Scientist: This site on the HU family DNA-binding protein from Microvirga massiliensis is largely oily, with leucines and phenylalanines spread over helices and strands and polar groups among them. How does a small helical binder cover such a surface?

The target sequence is MNKNDLIESLAEEFELTKTYARDLVDRVFEKIMEAANSGEEVALFGFGRFKVVERGARTGRNPQTGETVKIPARKVLKFEAAKALKESLNPKRRPRRKAA

The starting binder, our first reference, is MSPLTIRVVRRIARRAIRFLKRQGYSPRRIKILVYLLGLLGAFATGMPEIAEIFRQVIREEMDNQ

Predicted starting complex, target first:
């Protein structure tokens, strides 16, 4: 599912124009990016939160020369699902109770 | 999708509807905003089934047939 799929589904469900549905969806993503750029997290009600995390520096290869290159650390937008949702997707076979 | 995940997703939809009703939004705007939440949840988690679950909860809670 991509952003266009969201727009089309929203428009079809409520008989909205694609232009209007696109505006709604674009505004949501803009607010997420604005919060991320300011270092804030955005909660997606009940599902989790969008946050900026730093992806670690790594080593790559220059395809033109074959030489090793350092790829600097960078910030990426990540969605972290709420605990209840995560656990529902990966239920433990035998939950363990740890004695105190 | 497991029954446990369906229960969690349905709970999210009901809570969202209840929250927006308290904010005083019209029924149509609540339906649009809640369905948009379901679409964003499906997008963020990669589970397109969430949108259909949200459609069903909206019908159960607001359109009462």
């Amino acid at each position: 599912m991509n952003k266009n799929d969201l727009i089309e589904s929203l428009a079809e469900e409520f008989e909205l124009t694609k232009t209007y549905a696109r505006d709604l969806v674009d505004r949501v993503f803009e607010k997420i990016m604005e919060a991320a750029n300011s270092g804030e997290e955005v909660a997606l009600f009940g599902f989790g939160r969008f946050k900026v995390v730093e992806r670690g520096a790594r080593t790559g290869r220059n395809p033109q020369t074959g030489e090793t290159v350092k790829i600097p650390a960078r910030k990426v937008l990540k969605f972290e699902a709420a605990k209840a949702l995560k656990e529902s997707l990966n239920p433990k076979r035998r939950p363990r109770r740890k004695a105190a | 999708m497991s029954p446990l995940t369906i229960r969690v997703v349905r709970r999210i939809a009901r809570r969202a509807i209840r929250f927006l009703k308290r904010q005083g939004y019209s029924p149509r705007r609540i339906k649009i905003l809640v369905y948009l939440l379901g679409l964003l949840g499906a997008f963020a988690t990669g589970m397109p089934e969430i949108a259909e679950i949200f459609r069903q909860v909206i019908r159960e809670e607001m359109d009462n047939q």

Colleague: We can compare each variant with the reference, the best design so far. All the structures and binding effects here come from computation, not measurement.

Scientist: What would you expect from R15→K with A16→P in the binder's first helix?

Colleague: Expect much weaker binding. Both positions still touch target F45, but binder F19 loses F45, L37 loses target F47, and Y35 loses its hydrogen bond to target S9. Proline may distort the helix, though its effect isn't isolated.

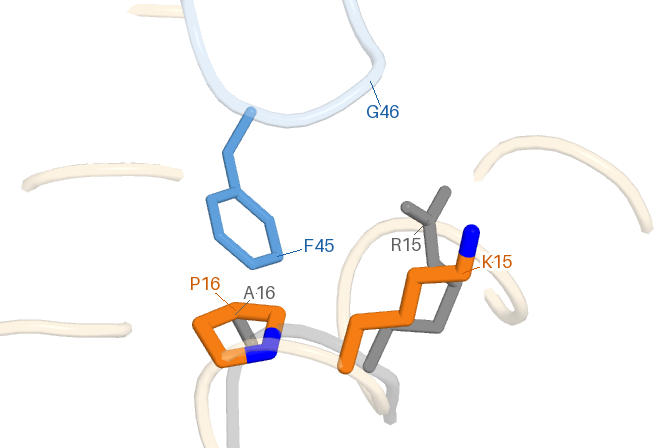
Binder edits A16→P and R15→K beside target F45 and G46, with old side chains gray, new ones orange and target residues blue. Here and below, any dashes link polar atoms that lie close in one sampled model; the text follows the consensus of the predictions, so the two can differ.

Scientist: Is binding worse or better with Y35→S, G41→I and M47→L?

Colleague: Far worse, by prediction, with no reliable placement of the binder. In the reference, Y35 on the second helix hydrogen-bonds to target S9 and covers L10, E13 and F14, which serine is too small to do. Binder G41 grazes target L44 and F47, and loop residue M47 meets target L89, so any of these edits could matter.

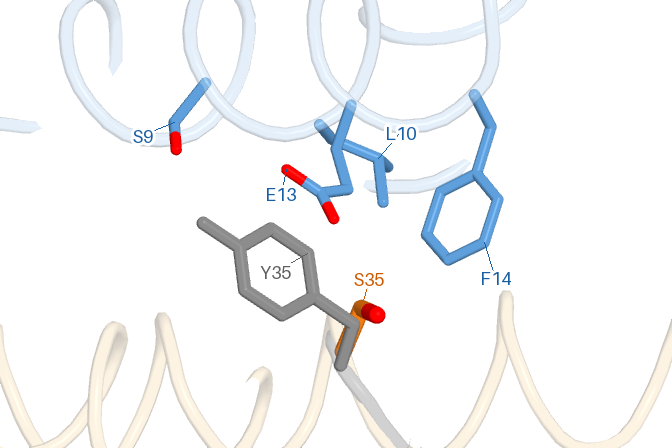
Y35→S laid onto the reference pose, with target S9, L10, E13 and F14.

Scientist: Characterise the effect of R15→V with F43→W.

Colleague: Unfavourable: predicted binding suffers. Valine keeps target F45, while tryptophan, on the second helix, keeps target M1, N2, L6 and F29 and adds F50. Those contacts don't explain the decline.

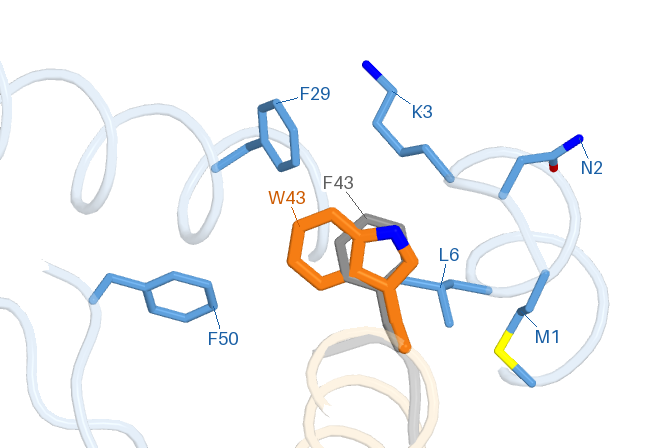
F43→W among target M1, N2, L6, F29 and F50.

Scientist: Do I12→M and G41→W compromise binding?

Colleague: Yes, severely in the prediction, which finds no convincing complex. Binder I12 normally lies from the first helix across target F45, G46 and F47. Flexible methionine may fit there less well, or tryptophan may not fit the space glycine occupied.

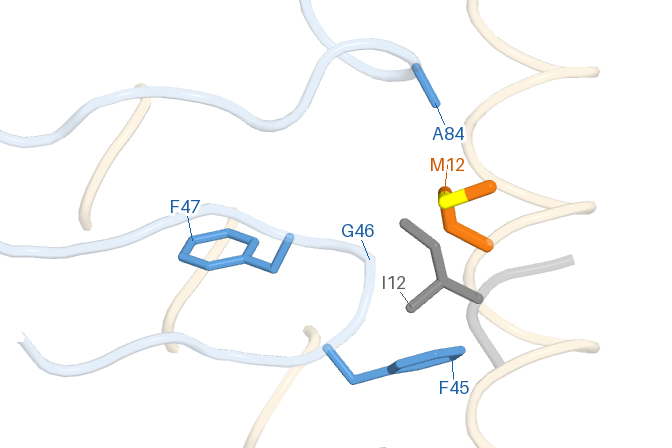
I12→M near target F45, G46, F47 and A84.

Scientist: What would you expect from F43→W with R55→N?

Colleague: Much weaker binding, likely, and the binder's position becomes uncertain. Binder R55, on the third helix, forms a salt bridge with target E13 that short, neutral asparagine cannot replace. That may contribute, but the larger ring by target L6 and F29 comes with it.

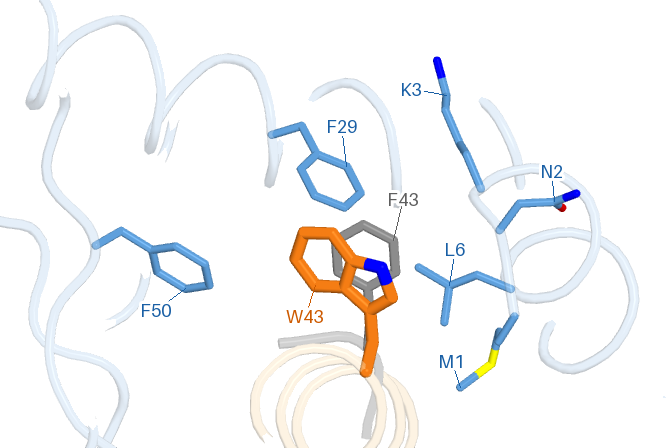
F43→W beside target M1, L6, F29 and F50.

Scientist: Worse or better with F19→L and L39→D?

Colleague: The prediction is far worse, without a dependable arrangement. Binder L39, on the second helix, sits against target L6, S9 and L10, where burying aspartate's charge is probably costly. Position 19 also gives up its ring against target F45.

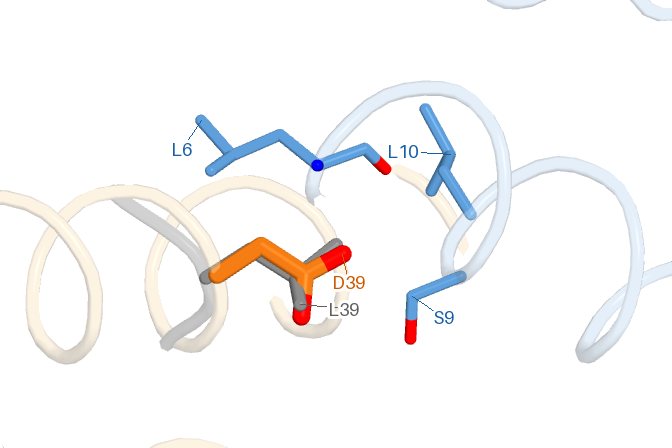
L39→D laid onto the reference pose, with target L6, S9 and L10.

Scientist: How would you characterise V8→I with A44→S?

Colleague: Strongly unfavourable for predicted binding. Position 8, on the first helix, keeps target A84 but loses L85. Position 44, on the second, keeps target F79 but loses F50. Both sites may be snug, suiting small nonpolar groups over extra bulk or a hydroxyl.

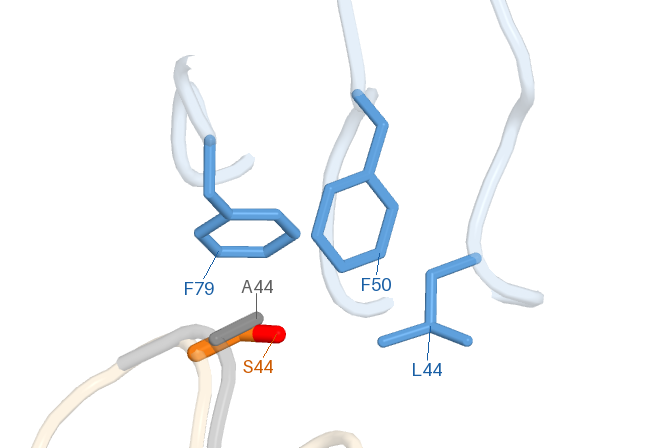
A44→S beside target L44, F50 and F79.

Scientist: Do L37→N and F43→W compromise binding?

Colleague: No, they are a predicted improvement, and this becomes the reference. On the second helix, position 37 trades oily contact with target L44, F45 and F47 for a hydrogen bond to the F45 backbone. Tryptophan reaches target F50 while keeping M1, L6 and F29. It also appeared in poorer variants, so its value may depend on its partners; asparagine plausibly helps by satisfying a backbone polar group.

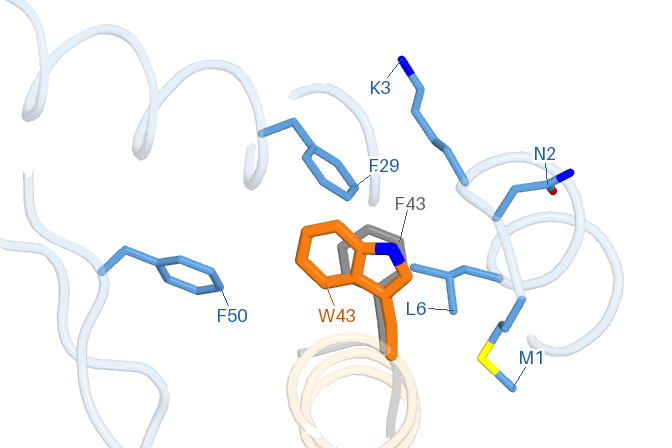
F43→W with target M1, L6, F29 and F50.

Scientist: What would you expect from R15→A with M47→Q?

Colleague: Expect a large drop in binding. Alanine still touches target F45, but glutamine only brushes target L89, where methionine rested. A polar amide probably suits that leucine poorly, though the shortened position 15 may contribute.

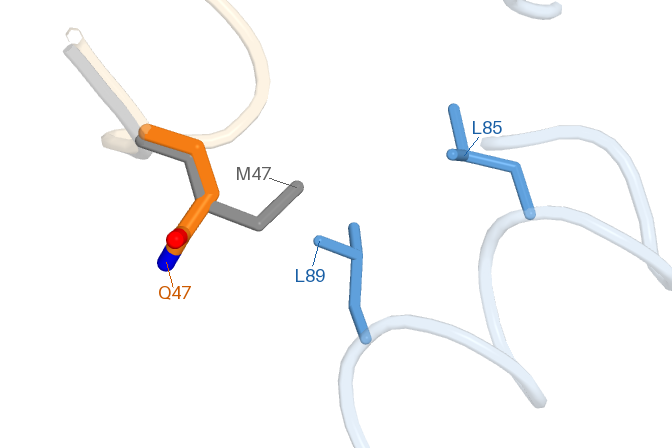
M47→Q near target L85 and L89.

Scientist: Is binding worse or better with G41→S and A44→S?

Colleague: Far worse in the model, with no trustworthy pose. The binder's G41 lies near target L44 and F47, and its A44 against target F50 and F79. Hydroxyls there may lose water without finding hydrogen-bond partners.

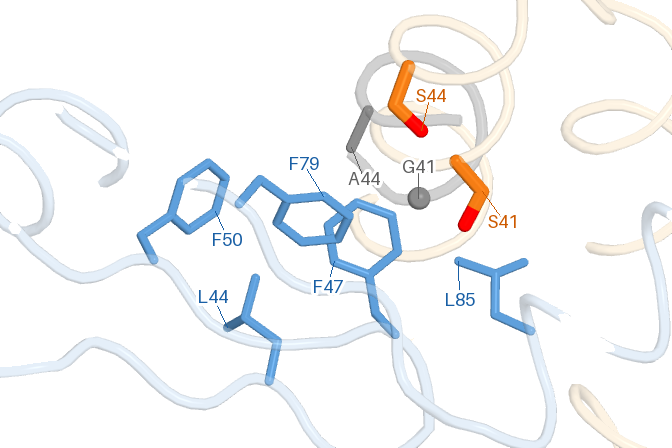
G41→S and A44→S near target L44, F47, F50 and F79.

Scientist: Characterise T5→V, L36→E and R55→I together.

Colleague: Highly unfavourable: predicted binding suffers and the placement is unresolved. Valine lacks the hydroxyl of binder T5, a first-helix residue that hydrogen-bonds to target S88. Glutamate puts charge where L36, on the second helix, meets target L10. Isoleucine cannot form a salt bridge with target E13. Any could be responsible.

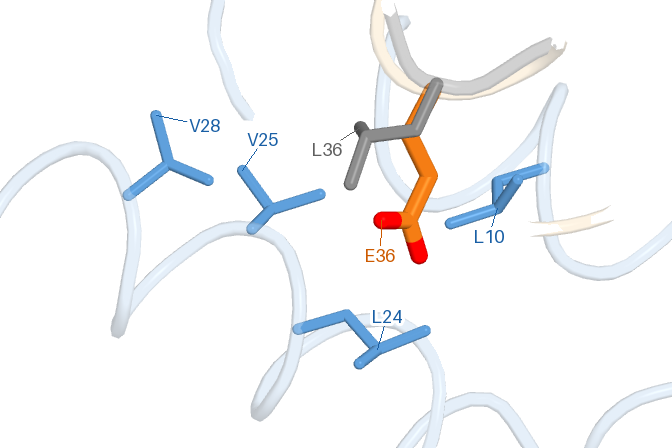
L36→E laid onto the reference pose, with target L10, L24, V25 and V28.

Scientist: Do F19→H and L40→I compromise binding?

Colleague: No, predicted binding improves, and both are carried forward. Histidine keeps a ring against target F45. Isoleucine, on the second helix, retains target V28, F29 and L44 and adds F50, while binder L36 gains target L24 and V28. That suggests closer nesting of this helix, although neither edit is tried alone.

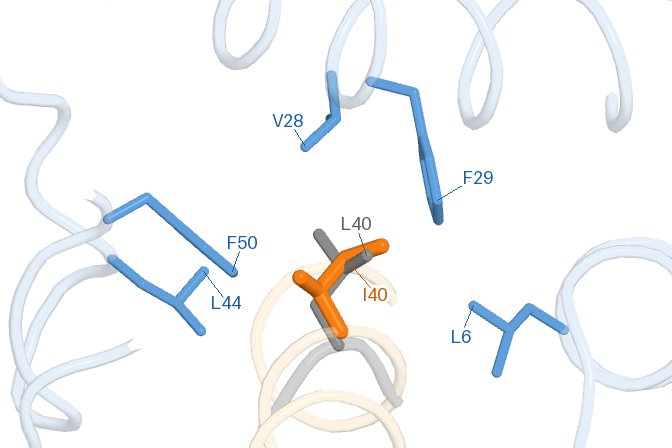
L40→I among target V28, F29, L44 and F50.

Scientist: What would you expect from R15→E, R29→K and I30→T?

Colleague: Stronger binding, probably, making this the reference. Glutamate still lies against target F45. On the second helix, K29 hydrogen-bonds to target Y20, which arginine only skimmed, and position 30 has no lasting contact before or after. Binder I32 gains target L16, while I40 loses target F50 and W43 loses a contact with target N2. The new bond may help, but the credit can't be divided.

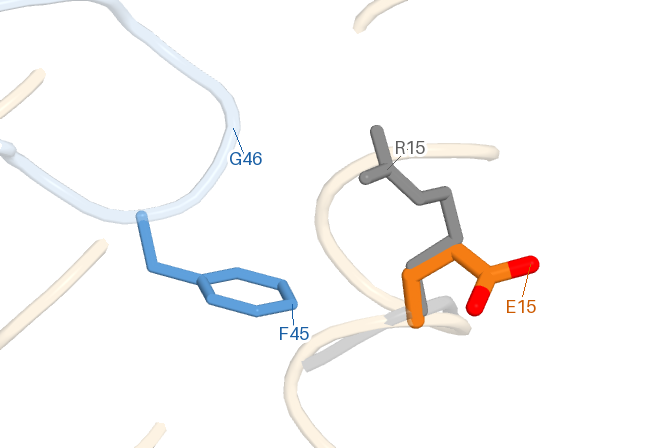
R15→E beside target F45 and G46.

Scientist: Worse or better with L4→E and V9→I?

Colleague: Neither; predicted binding is about unchanged, so the reference stays. Glutamate touches target S88 as leucine did. Position 9 goes from brushing target L85 to brushing F47 as well. These first-helix positions seem peripheral enough to tolerate the changes.

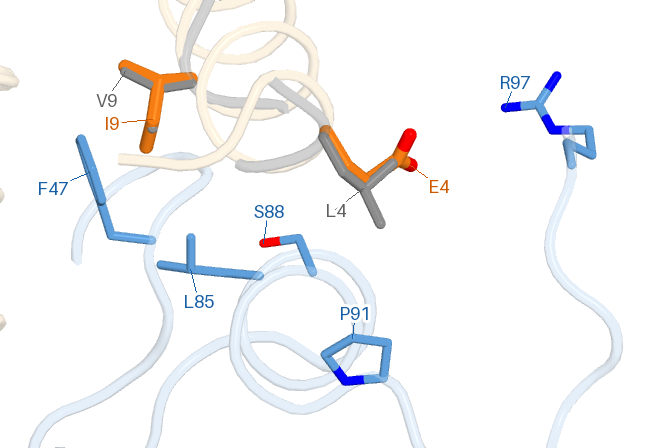
L4→E and V9→I near target F47, L85 and S88.

Scientist: How would you characterise R28→F, G41→M and W43→L?

Colleague: Very unfavourable in the prediction, with no credible docking. Phenylalanine's side chain cannot make binder R28's hydrogen bond to the target F14 backbone. Leucine offers less surface than tryptophan to target M1, L6, F29 and F50, and methionine may crowd target L44 and F47.

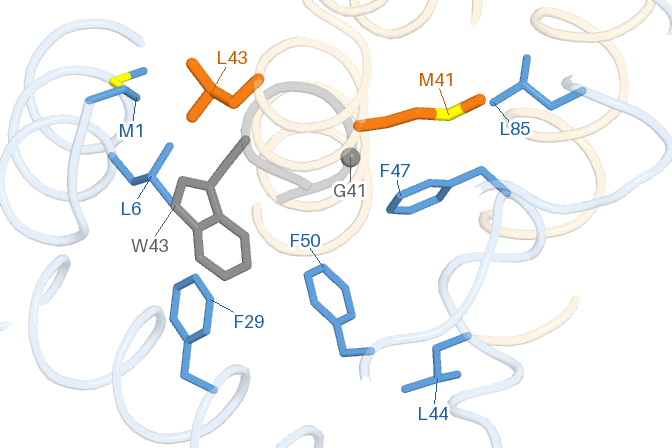
W43→L and G41→M near target L6, F29, L44, F47 and F50.

Scientist: Do V8→I and W43→M compromise binding?

Colleague: Yes, predicted binding falls sharply. Isoleucine keeps target L85 but loses A84 and S88. Methionine keeps target M1, L6 and F29 but loses F50. Binder I40 picks up F50, yet K29 loses its bond to target Y20 and L36 loses target V25 and V28. The binder may be shifting as a whole.

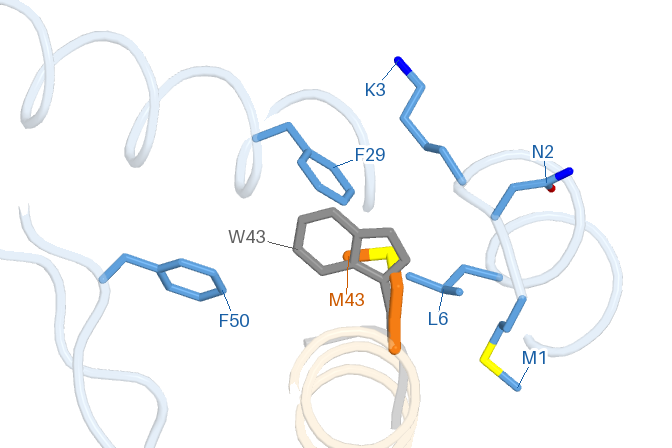
W43→M beside target M1, L6, F29 and F50.

Scientist: Which design comes out best overall?

Colleague: The one carrying R15→E, F19→H, R29→K, I30→T, L37→N, L40→I and F43→W. It is predicted to bind far better than the start, with a confidently modelled interface.

Its sequence is MSPLTIRVVRRIAREAIRHLKRQGYSPRKTKILVYLNGLIGAWATGMPEIAEIFRQVIREEMDNQ

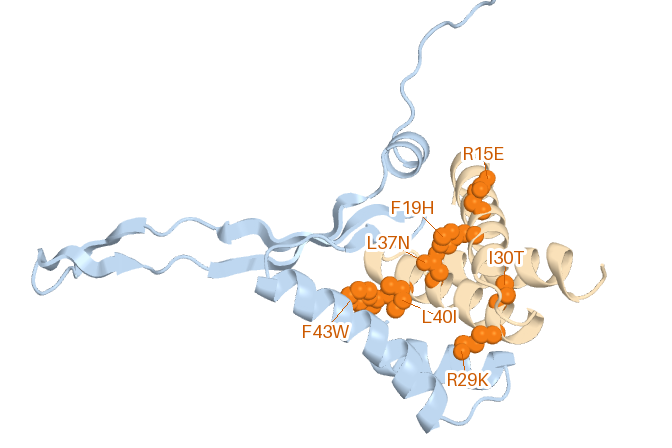
The final complex, with the target pale blue, the binder pale orange and side chains that differ from the start as orange spheres.

Scientist: So what does this target want from a binder?

Colleague: The predictions favour a second helix with a nonpolar face: binder L36, L39 and I40 against the target's helical leucines and valines, W43 reaching from target M1 to F50, and small A44 against target F50 and F79. Binder V8 and M47 cover the target's A84 to L89 stretch, while I12, I50 and F54 meet target F47, and H19 meets F45.

They also favour polar groups that have partners: binder T5 with target S88, Y35 with S9, K29 with Y20, and R28 and N37 with the backbones of F14 and F45. Binder R55 stays against target E13, though without its original salt bridge.

They lean against charge at binder 36 or 39, polar side chains at 44 or 47, proline at 16, extra bulk at 8 and shrinking 35 or 43. Since edits always come in groups, each warning is an inference. The most repeated concerns binder G41: every variant replacing it, even with serine, is predicted to bind far worse.